Q: The target is a DUF982 domain-containing protein from Bradyrhizobium.

Target sequence: MGWSAPFDTPIALPGRRELVTLRDAGAYIAALPTATQHRTEWQAAAEALLLVAEGGGDPMLARIGMMRALNAGKPAPVAEPRRKRARTYRLIR

Starting minibinder sequence: MTKKEREERMFQEFRRLIDLLLKSGKLTDEALEPFLRAMVAYGKGNIEQIPVPELKKYIPPEVLADQ

The predicted pose of the binder on its target:
């Protein structure tokens, strides 16, 4: 089954795009900006995809990870200031 | 160069290779899986598992030359 395995329900994206298979979801993650790819939710989504594609698990598990990552990127009360608590990142991220 | 700097450069090169695959329409299972593994490994600090040389073999030389 592997990467060609379809989700039970395609994942709907903005702009009338859909992710139909595990491969589609993986390609979407691969196209994300580097900073987004490093976010915890997208790391978990990629990990879930790998586990399901390699181990033959239920694509629903990968779908859940994708949906969590997509929803985490939505501006649900991100109006909160991005305080970062003044962490001292050196622009190398 | 430091280990951290090498890790960043390897990931940036890997990212560039993936962009080429997306641009050419050749992002197949053979390239996608190593990329996702590298992305997860980078997030966990296991950068030595990024298969940059292995990934390049999936990109036609003419695509690489176009950059």
């Amino acid at each position: 089954m592997g990467w060609s395995a379809p989700f039970d329900t395609p994942i709907a994206l903005p702009g009338r795009r859909e992710l139909v298979t595990l491969r589609d979801a993986g390609a979407y993650i691969a196209a994300l900006p580097t900073a987004t790819q490093h976010r915890t939710e997208w790391q978990a989504a990629a990990e879930a995809l790998l586990l399901v594609a390699e181990g033959g698990g239920d694509p629903m598990l990968a779908r859940i990870g994708m949906m969590r990552a997509l929803n985490a990127g939505k501006p649900a009360p991100v109006a909160e200031p991005r305080r970062k608590r003044a962490r001292t990142y050196r622009l190398i991220r | 160069m430091t280990k951290k700097e090498r890790e960043e450069r390897m990931f940036q090169e890997f990212r560039r290779l993936i962009d080429l695959l997306l641009k050419s329409g050749k992002l197949t299972d053979e390239a996608l899986e190593p990329f996702l593994r590298a992305m997860v490994a980078y997030g966990k600090g296991n950068i030595e598992q990024i298969p940059v040389p292995e990934l390049k073999k999936y990109i036609p030389p003419e695509v690489l030359a176009d950059q």

A: All structures and binding effects discussed here are computed predictions, not measurements.

Q: How does p.Arg15Lys, in the binder's first helix, compare with the starting design?

A: It scores above the start and becomes the template, the design that further edits are made on and compared with. Arg15 hydrogen-bonds to the backbone of target Ala30, Ala31 and Leu32. Lysine gives up the bond to Ala31, keeps the others and also rests against target Gln37, while binder Met39 gains contact with target Trp42 and Ala46. A smaller positive group may satisfy the backbone here while letting the neighboring helix settle closer.

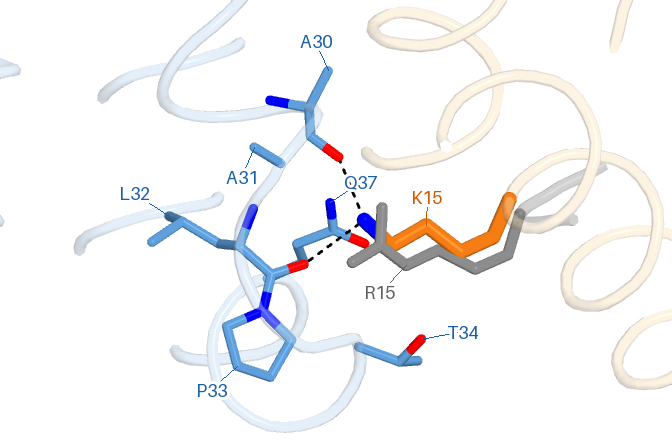
The edit p.Arg15Lys, with the old side chain in gray, the new one in orange, and target Ala30, Ala31, Leu32, Pro33, Thr34 and Gln37 in blue. These views use one predicted model apiece and draw its polar contacts as dashes; the text follows the consensus of the predictions, so the two can differ.

Q: What happens with p.Lys15Leu at the same position?

A: This mutant scores far below the template, so Lys15 stays. No reliable binding pose is predicted, which leaves no new contacts to inspect. Unlike arginine and lysine, leucine has no side-chain donor for the target's backbone carbonyls, and losing those hydrogen bonds is a likely cause.

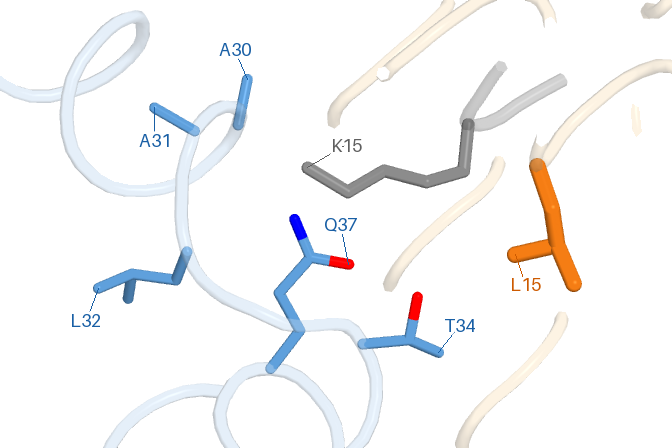
The edit p.Lys15Leu, shown with target Ala30, Ala31, Leu32, Thr34 and Gln37.

Q: And p.Phe14His, one residue earlier in the helix?

A: It scores above the template and is carried forward. Neither phenylalanine nor the smaller, more polar histidine touches the target consistently. Elsewhere, binder Glu8 gains a hydrogen bond to target His38, binder Phe11 meets target Gln37, and binder Leu36 reaches target Ala46. In exchange, binder Leu32 leaves target Arg23, and binder Met39 loses its backbone hydrogen bond to target Gln43. The benefit seems indirect, perhaps a small shift in how the helices sit.

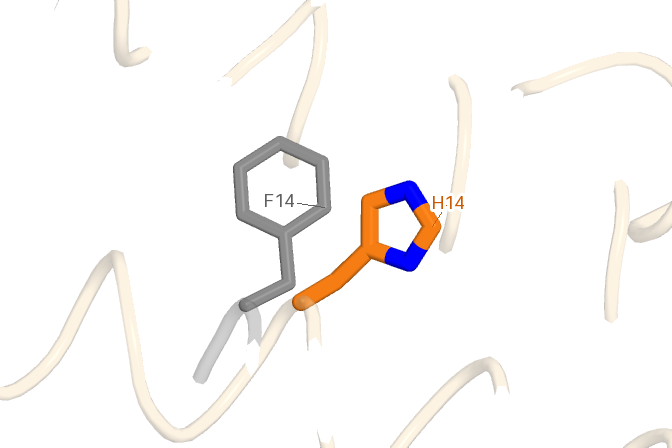
The edit p.Phe14His, with no target residue near enough to draw.

Q: What does p.Pro53Glu do in the binder's third helix?

A: The mutant scores far above the template and takes its place. The contacts do not explain this: position 53 has no lasting contact with the target before or after, and the only difference is that binder Leu36 loses touch with target Ala46. Proline restricts the backbone and lacks an amide hydrogen, so glutamate may suit this helix better. Its charge could also play a part.

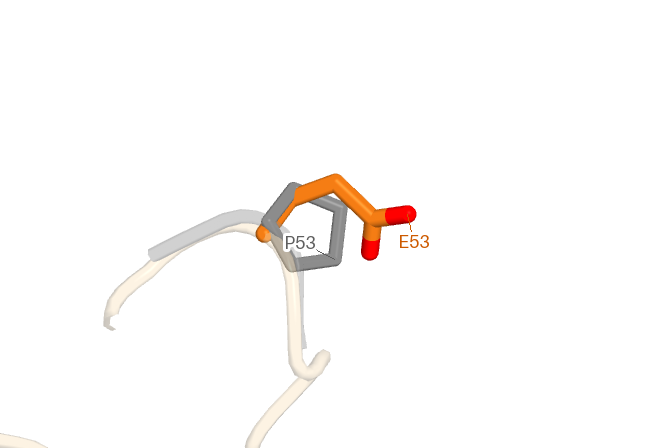
The edit p.Pro53Glu, too far from the target for any of its residues to appear.

Q: How about p.Val40Lys, in the second helix?

A: That one scores far below the template and is dropped. Val40 sits against target Ala46 and Glu47, whereas the mutant binds in a different predicted pose, with Lys40 against target Leu61. A nearby glutamate evidently does not guarantee that a lysine will fit. Possibly lysine replaces valine's compact packing poorly in these surroundings, but the changed pose makes a local cause hard to assign.

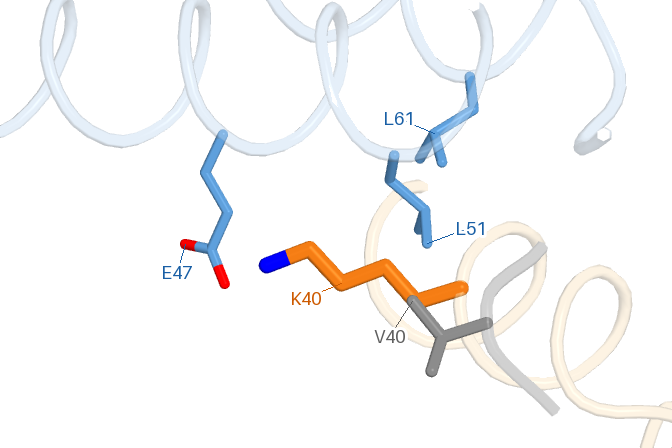
The edit p.Val40Lys, with the old binder laid onto the new pose and target Glu47, Leu51 and Leu61 drawn.

Q: What comes of p.Leu32Tyr, earlier in that binder helix?

A: It scores far below the template, which keeps its leucine. Binder Leu32 lies against target Trp3 and Gly26. Tyrosine keeps Gly26 but trades Trp3 for target Arg23 and Ala27, and binder Leu27 loses its own contact with Ala27. Gains elsewhere, including a hydrogen bond from binder Lys15 to target Gln37, do not compensate. The ring is probably too bulky to sit beside the tryptophan as leucine does.

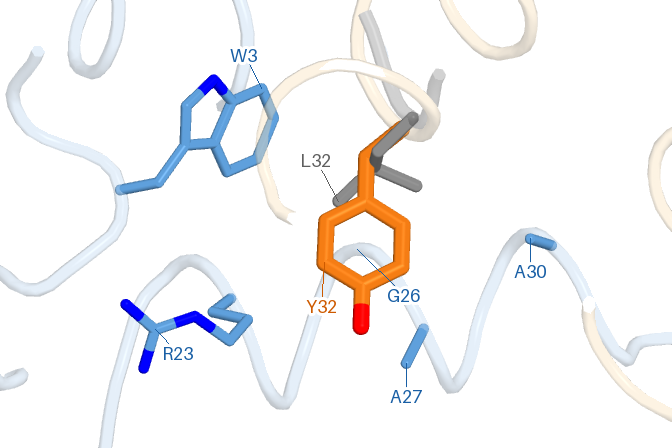
The edit p.Leu32Tyr among target Trp3, Arg23, Gly26, Ala27 and Ala30.

Q: Where does p.Asp29Ser, near the start of the second helix, come out?

A: About level with the template, so Asp29 remains. Aspartate touches target Trp3 and Arg23 and forms a salt bridge with the arginine. Serine still touches Trp3 and hydrogen-bonds to Arg23 instead, while binder Leu32, Glu33 and Leu36 pick up some packing. With those adjustments, a neutral polar partner for the arginine appears sufficient.

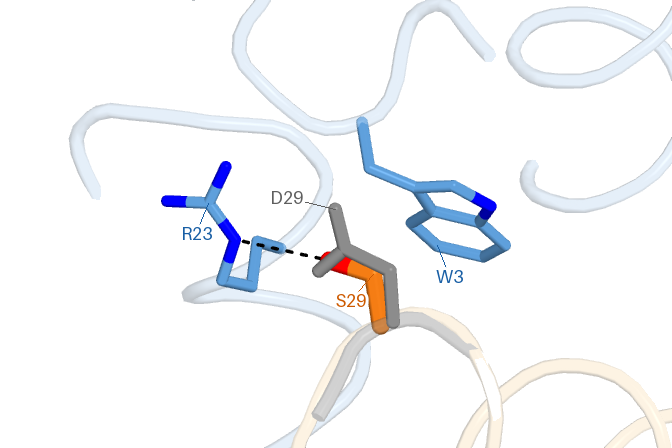
The edit p.Asp29Ser beside target Trp3 and Arg23.

Q: Back in the first helix, what is the effect of p.Phe11Leu?

A: The mutant scores far below the template and is set aside. Phe11 spreads across target Thr34, Gln37 and His38, while leucine only grazes His38. The hydrogen bond from binder Glu8 to that histidine also disappears, as does the packing of binder Met39 against target Trp42 and Gln43. Being hydrophobic is apparently not enough here, and the broad, flat ring may also brace the contacts around it.

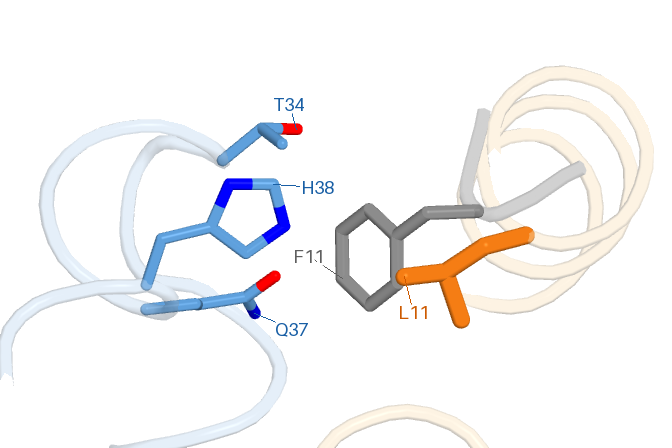
The edit p.Phe11Leu facing target Thr34, Gln37 and His38.

Q: How does p.Phe11Tyr + p.Lys44Tyr fare, with edits in the first and second helices?

A: It scores far below the template, and neither edit is kept. The prediction gives no dependable pose. Tyrosine adds a hydroxyl to the ring that lies on target Thr34, Gln37 and His38, and replacing binder Lys44 removes the charge needed for its salt bridge with target Glu47. Either change, or both, could be responsible.

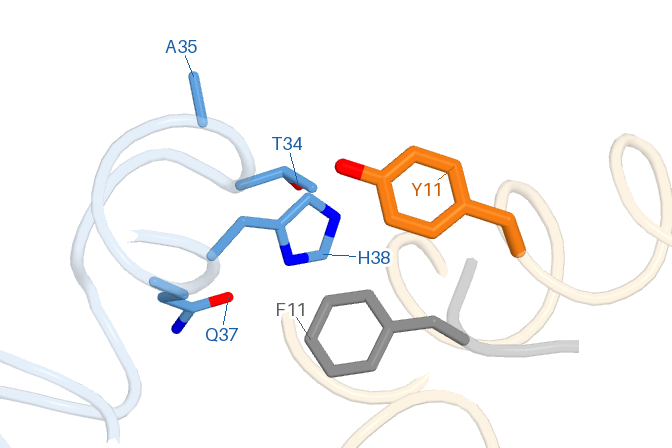
The edit p.Phe11Tyr, with the mutant laid onto the template's pose near target Thr34, Ala35, Gln37 and His38.

Q: And the combination p.Gln12Glu + p.Lys44Tyr?

A: This also scores far below the template and is discarded, again without a trustworthy pose. Gln12, in the binder's first helix, hydrogen-bonds to target Thr34, and glutamate swaps its amide for a negative charge. Since both of these double mutants contain p.Lys44Tyr, suspicion falls on the lost salt bridge to target Glu47. That edit is not tested alone, however, so its partners cannot be cleared.

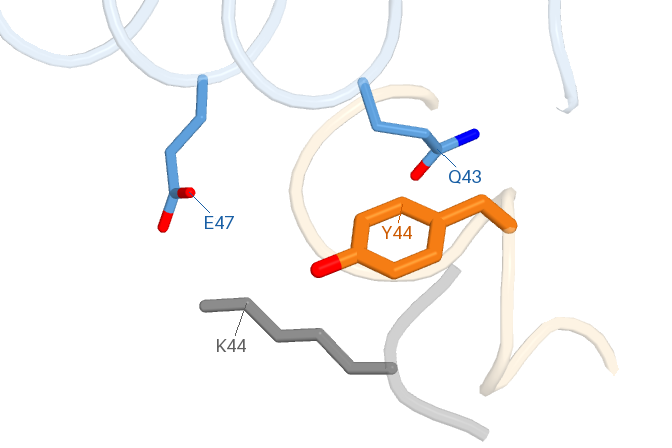
The edit p.Lys44Tyr, with the mutant superimposed on the template's pose beside target Gln43 and Glu47.

Q: What about p.Arg37Met, midway along the binder's second helix?

A: It scores about the same as the template, and Arg37 is retained. The arginine leans on target Leu50 and forms a salt bridge with target Glu54. Methionine preserves only the Leu50 contact. This suggests that the salt bridge adds little, and that a long nonpolar side chain can stand in for arginine's stem.

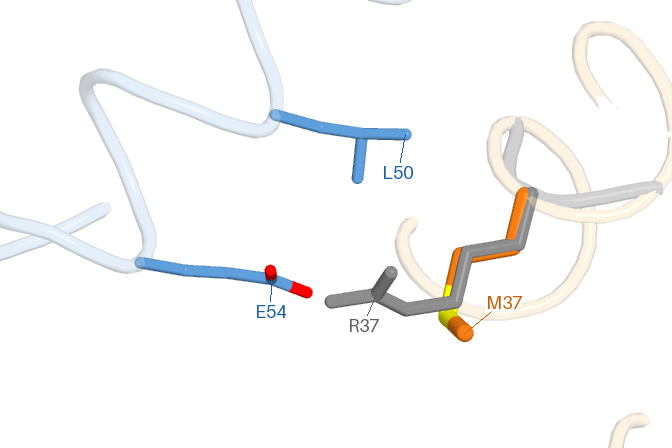
The edit p.Arg37Met next to target Leu50 and Glu54.

Q: What do the predictions make of p.Pro34Leu + p.Ile59Val?

A: The pair scores above the template, and both edits are carried forward. Binder position 34 is in the second helix and position 59 is in a loop, and neither has a stable target contact before or after. The only gain is that binder Leu32 touches target Arg23 again. Removing a proline may steady the main binding helix, but the edits arrive together, so neither can take the credit.

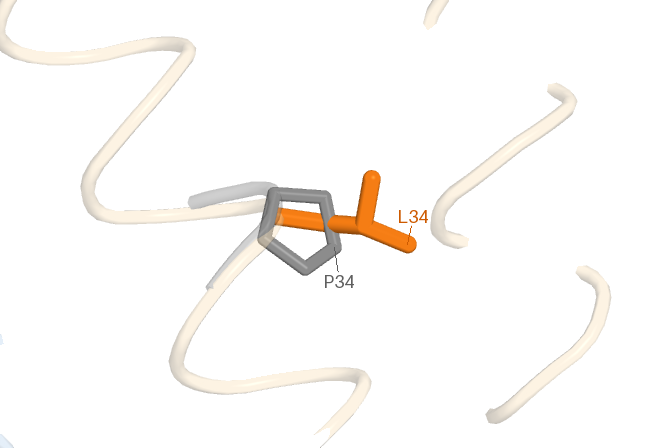
The edit p.Pro34Leu, with no target residue within drawing range.

Q: How does p.Arg37Lys compare with that template?

A: The two score roughly alike, so the template is unchanged. Lysine reproduces both the packing against target Leu50 and the salt bridge with target Glu54. Arginine, methionine and lysine all offer a long chain that reaches Leu50, which may be why they serve similarly.

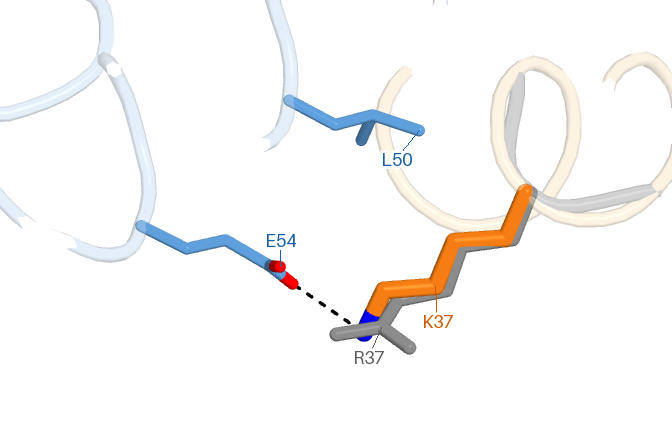
The edit p.Arg37Lys, shown with target Leu50 and Glu54.

Q: What is the result of p.Val40Arg + p.Lys44Arg, both in the second helix?

A: It scores on a par with the template and is not adopted. Arg40 lies along target Glu47 and Leu50, where valine touches Ala46 and Glu47, and Arg44 maintains the salt bridge to Glu47. Binder Gln12 loses its hydrogen bond to target Thr34, and binder Met39 loses contact with target Trp42. Positive charge or length alone therefore seems not to explain the drop with p.Val40Lys. Arginine's flat end group may pack better than lysine's, or the accompanying edit may help.

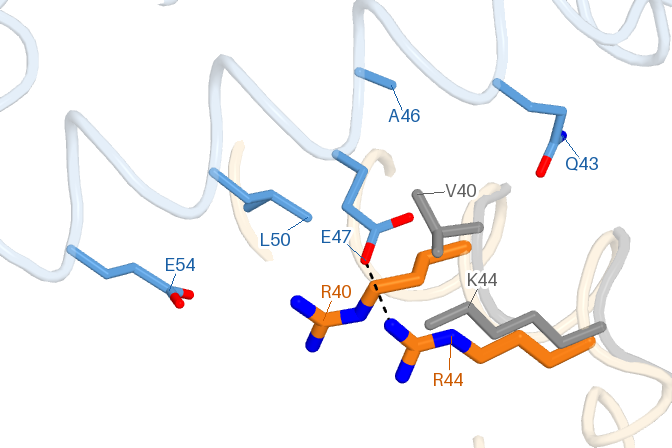
The edits p.Val40Arg + p.Lys44Arg, with target Gln43, Ala46, Glu47, Leu50 and Glu54.

Q: And p.Val40Ile by itself?

A: There is no clear difference from the template, so valine stays. Isoleucine keeps the contacts with target Ala46 and Glu47 and extends to target Leu50. Binder Glu33 also gains contact with Leu50, while binder Arg37 loses it. The extra carbon seems to redistribute the packing without improving it.

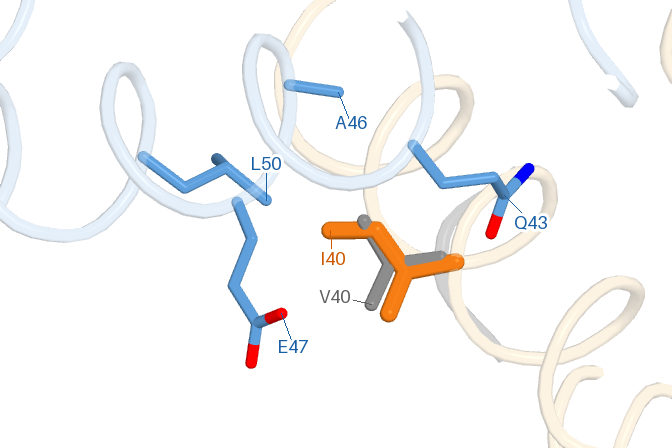
The edit p.Val40Ile near target Gln43, Ala46, Glu47 and Leu50.

Q: How does p.Tyr42Leu do, toward the end of that helix?

A: It scores about even with the template, and Tyr42 remains. Both side chains rest against target His38, so this contact appears to need neither a ring nor a hydroxyl. Meanwhile, target Thr34 loses its hydrogen bond with binder Gln12 and gains contact with binder Lys15.

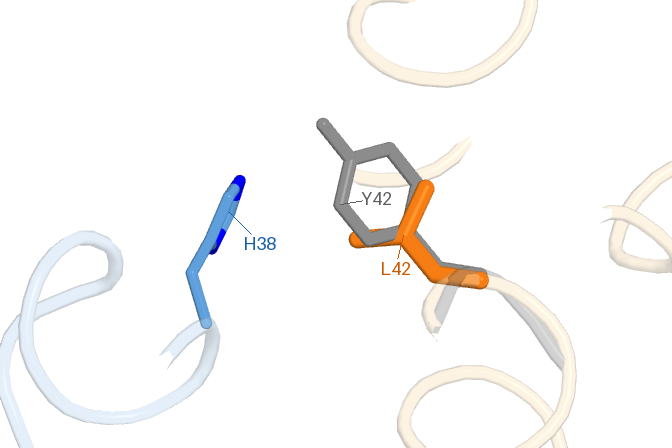
The edit p.Tyr42Leu beside target His38.

Q: What happens with p.Asp19Ser, in the first helix?

A: The mutant scores much like the template and is not carried forward. Asp19 only brushes target Ala30, and serine has no consistent target contact. Binder Lys15 gains a hydrogen bond to target Gln37 with no evident benefit. This fits a position on the rim that contributes little.

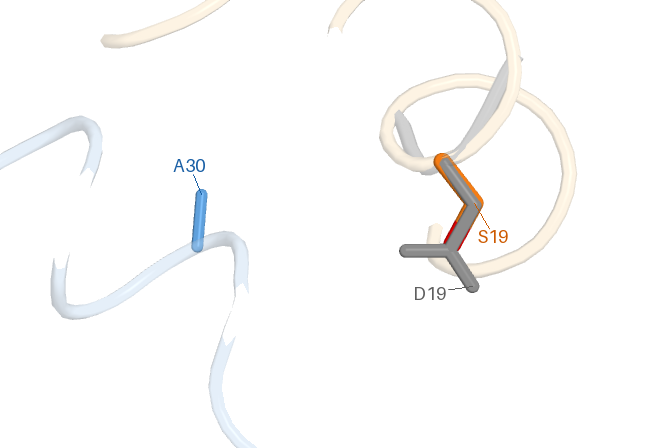
The edit p.Asp19Ser, shown with target Ala30.

Q: Which design is best overall?

A: The template carrying p.Phe14His + p.Arg15Lys + p.Pro34Leu + p.Pro53Glu + p.Ile59Val. It scores far above the start, and its interface is predicted with confidence.

Final sequence: MTKKEREERMFQEHKRLIDLLLKSGKLTDEALELFLRAMVAYGKGNIEQIPVEELKKYVPPEVLADQ

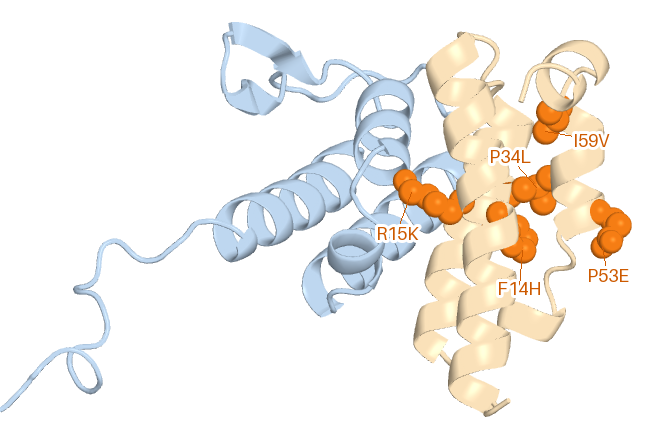
The whole final complex, with the target in pale blue, the binder in pale orange and the side chains that differ from the start as orange spheres.

Q: What does this target want from a binder?

A: The predictions favor a hydrophobic face on the binder's second helix, where Leu32, Phe35, Leu36, Met39 and Val40 cover a target surface that includes Trp3, Ile29, Ala30, Trp42, Ala46 and Leu50. On the first helix, they favor phenylalanine at 11, against target Thr34 and His38, and a positive hydrogen-bond donor at 15 for the target backbone, with lysine ahead of arginine. Keeping a positive residue at binder position 44, opposite target Glu47, looks prudent, though that evidence comes only from paired edits.

Other binder positions allow some choice: aspartate or serine at 29, a long side chain at 37, valine or isoleucine at 40, and tyrosine or leucine at 42. Predicted binding falls sharply with leucine at 11 or 15, tyrosine at 32, lysine at 40, and both pairs containing tyrosine at 44. Away from the interface, the predictions favor binder His14, Glu53, and Leu34 together with Val59, possibly because they help the fold present its binding face.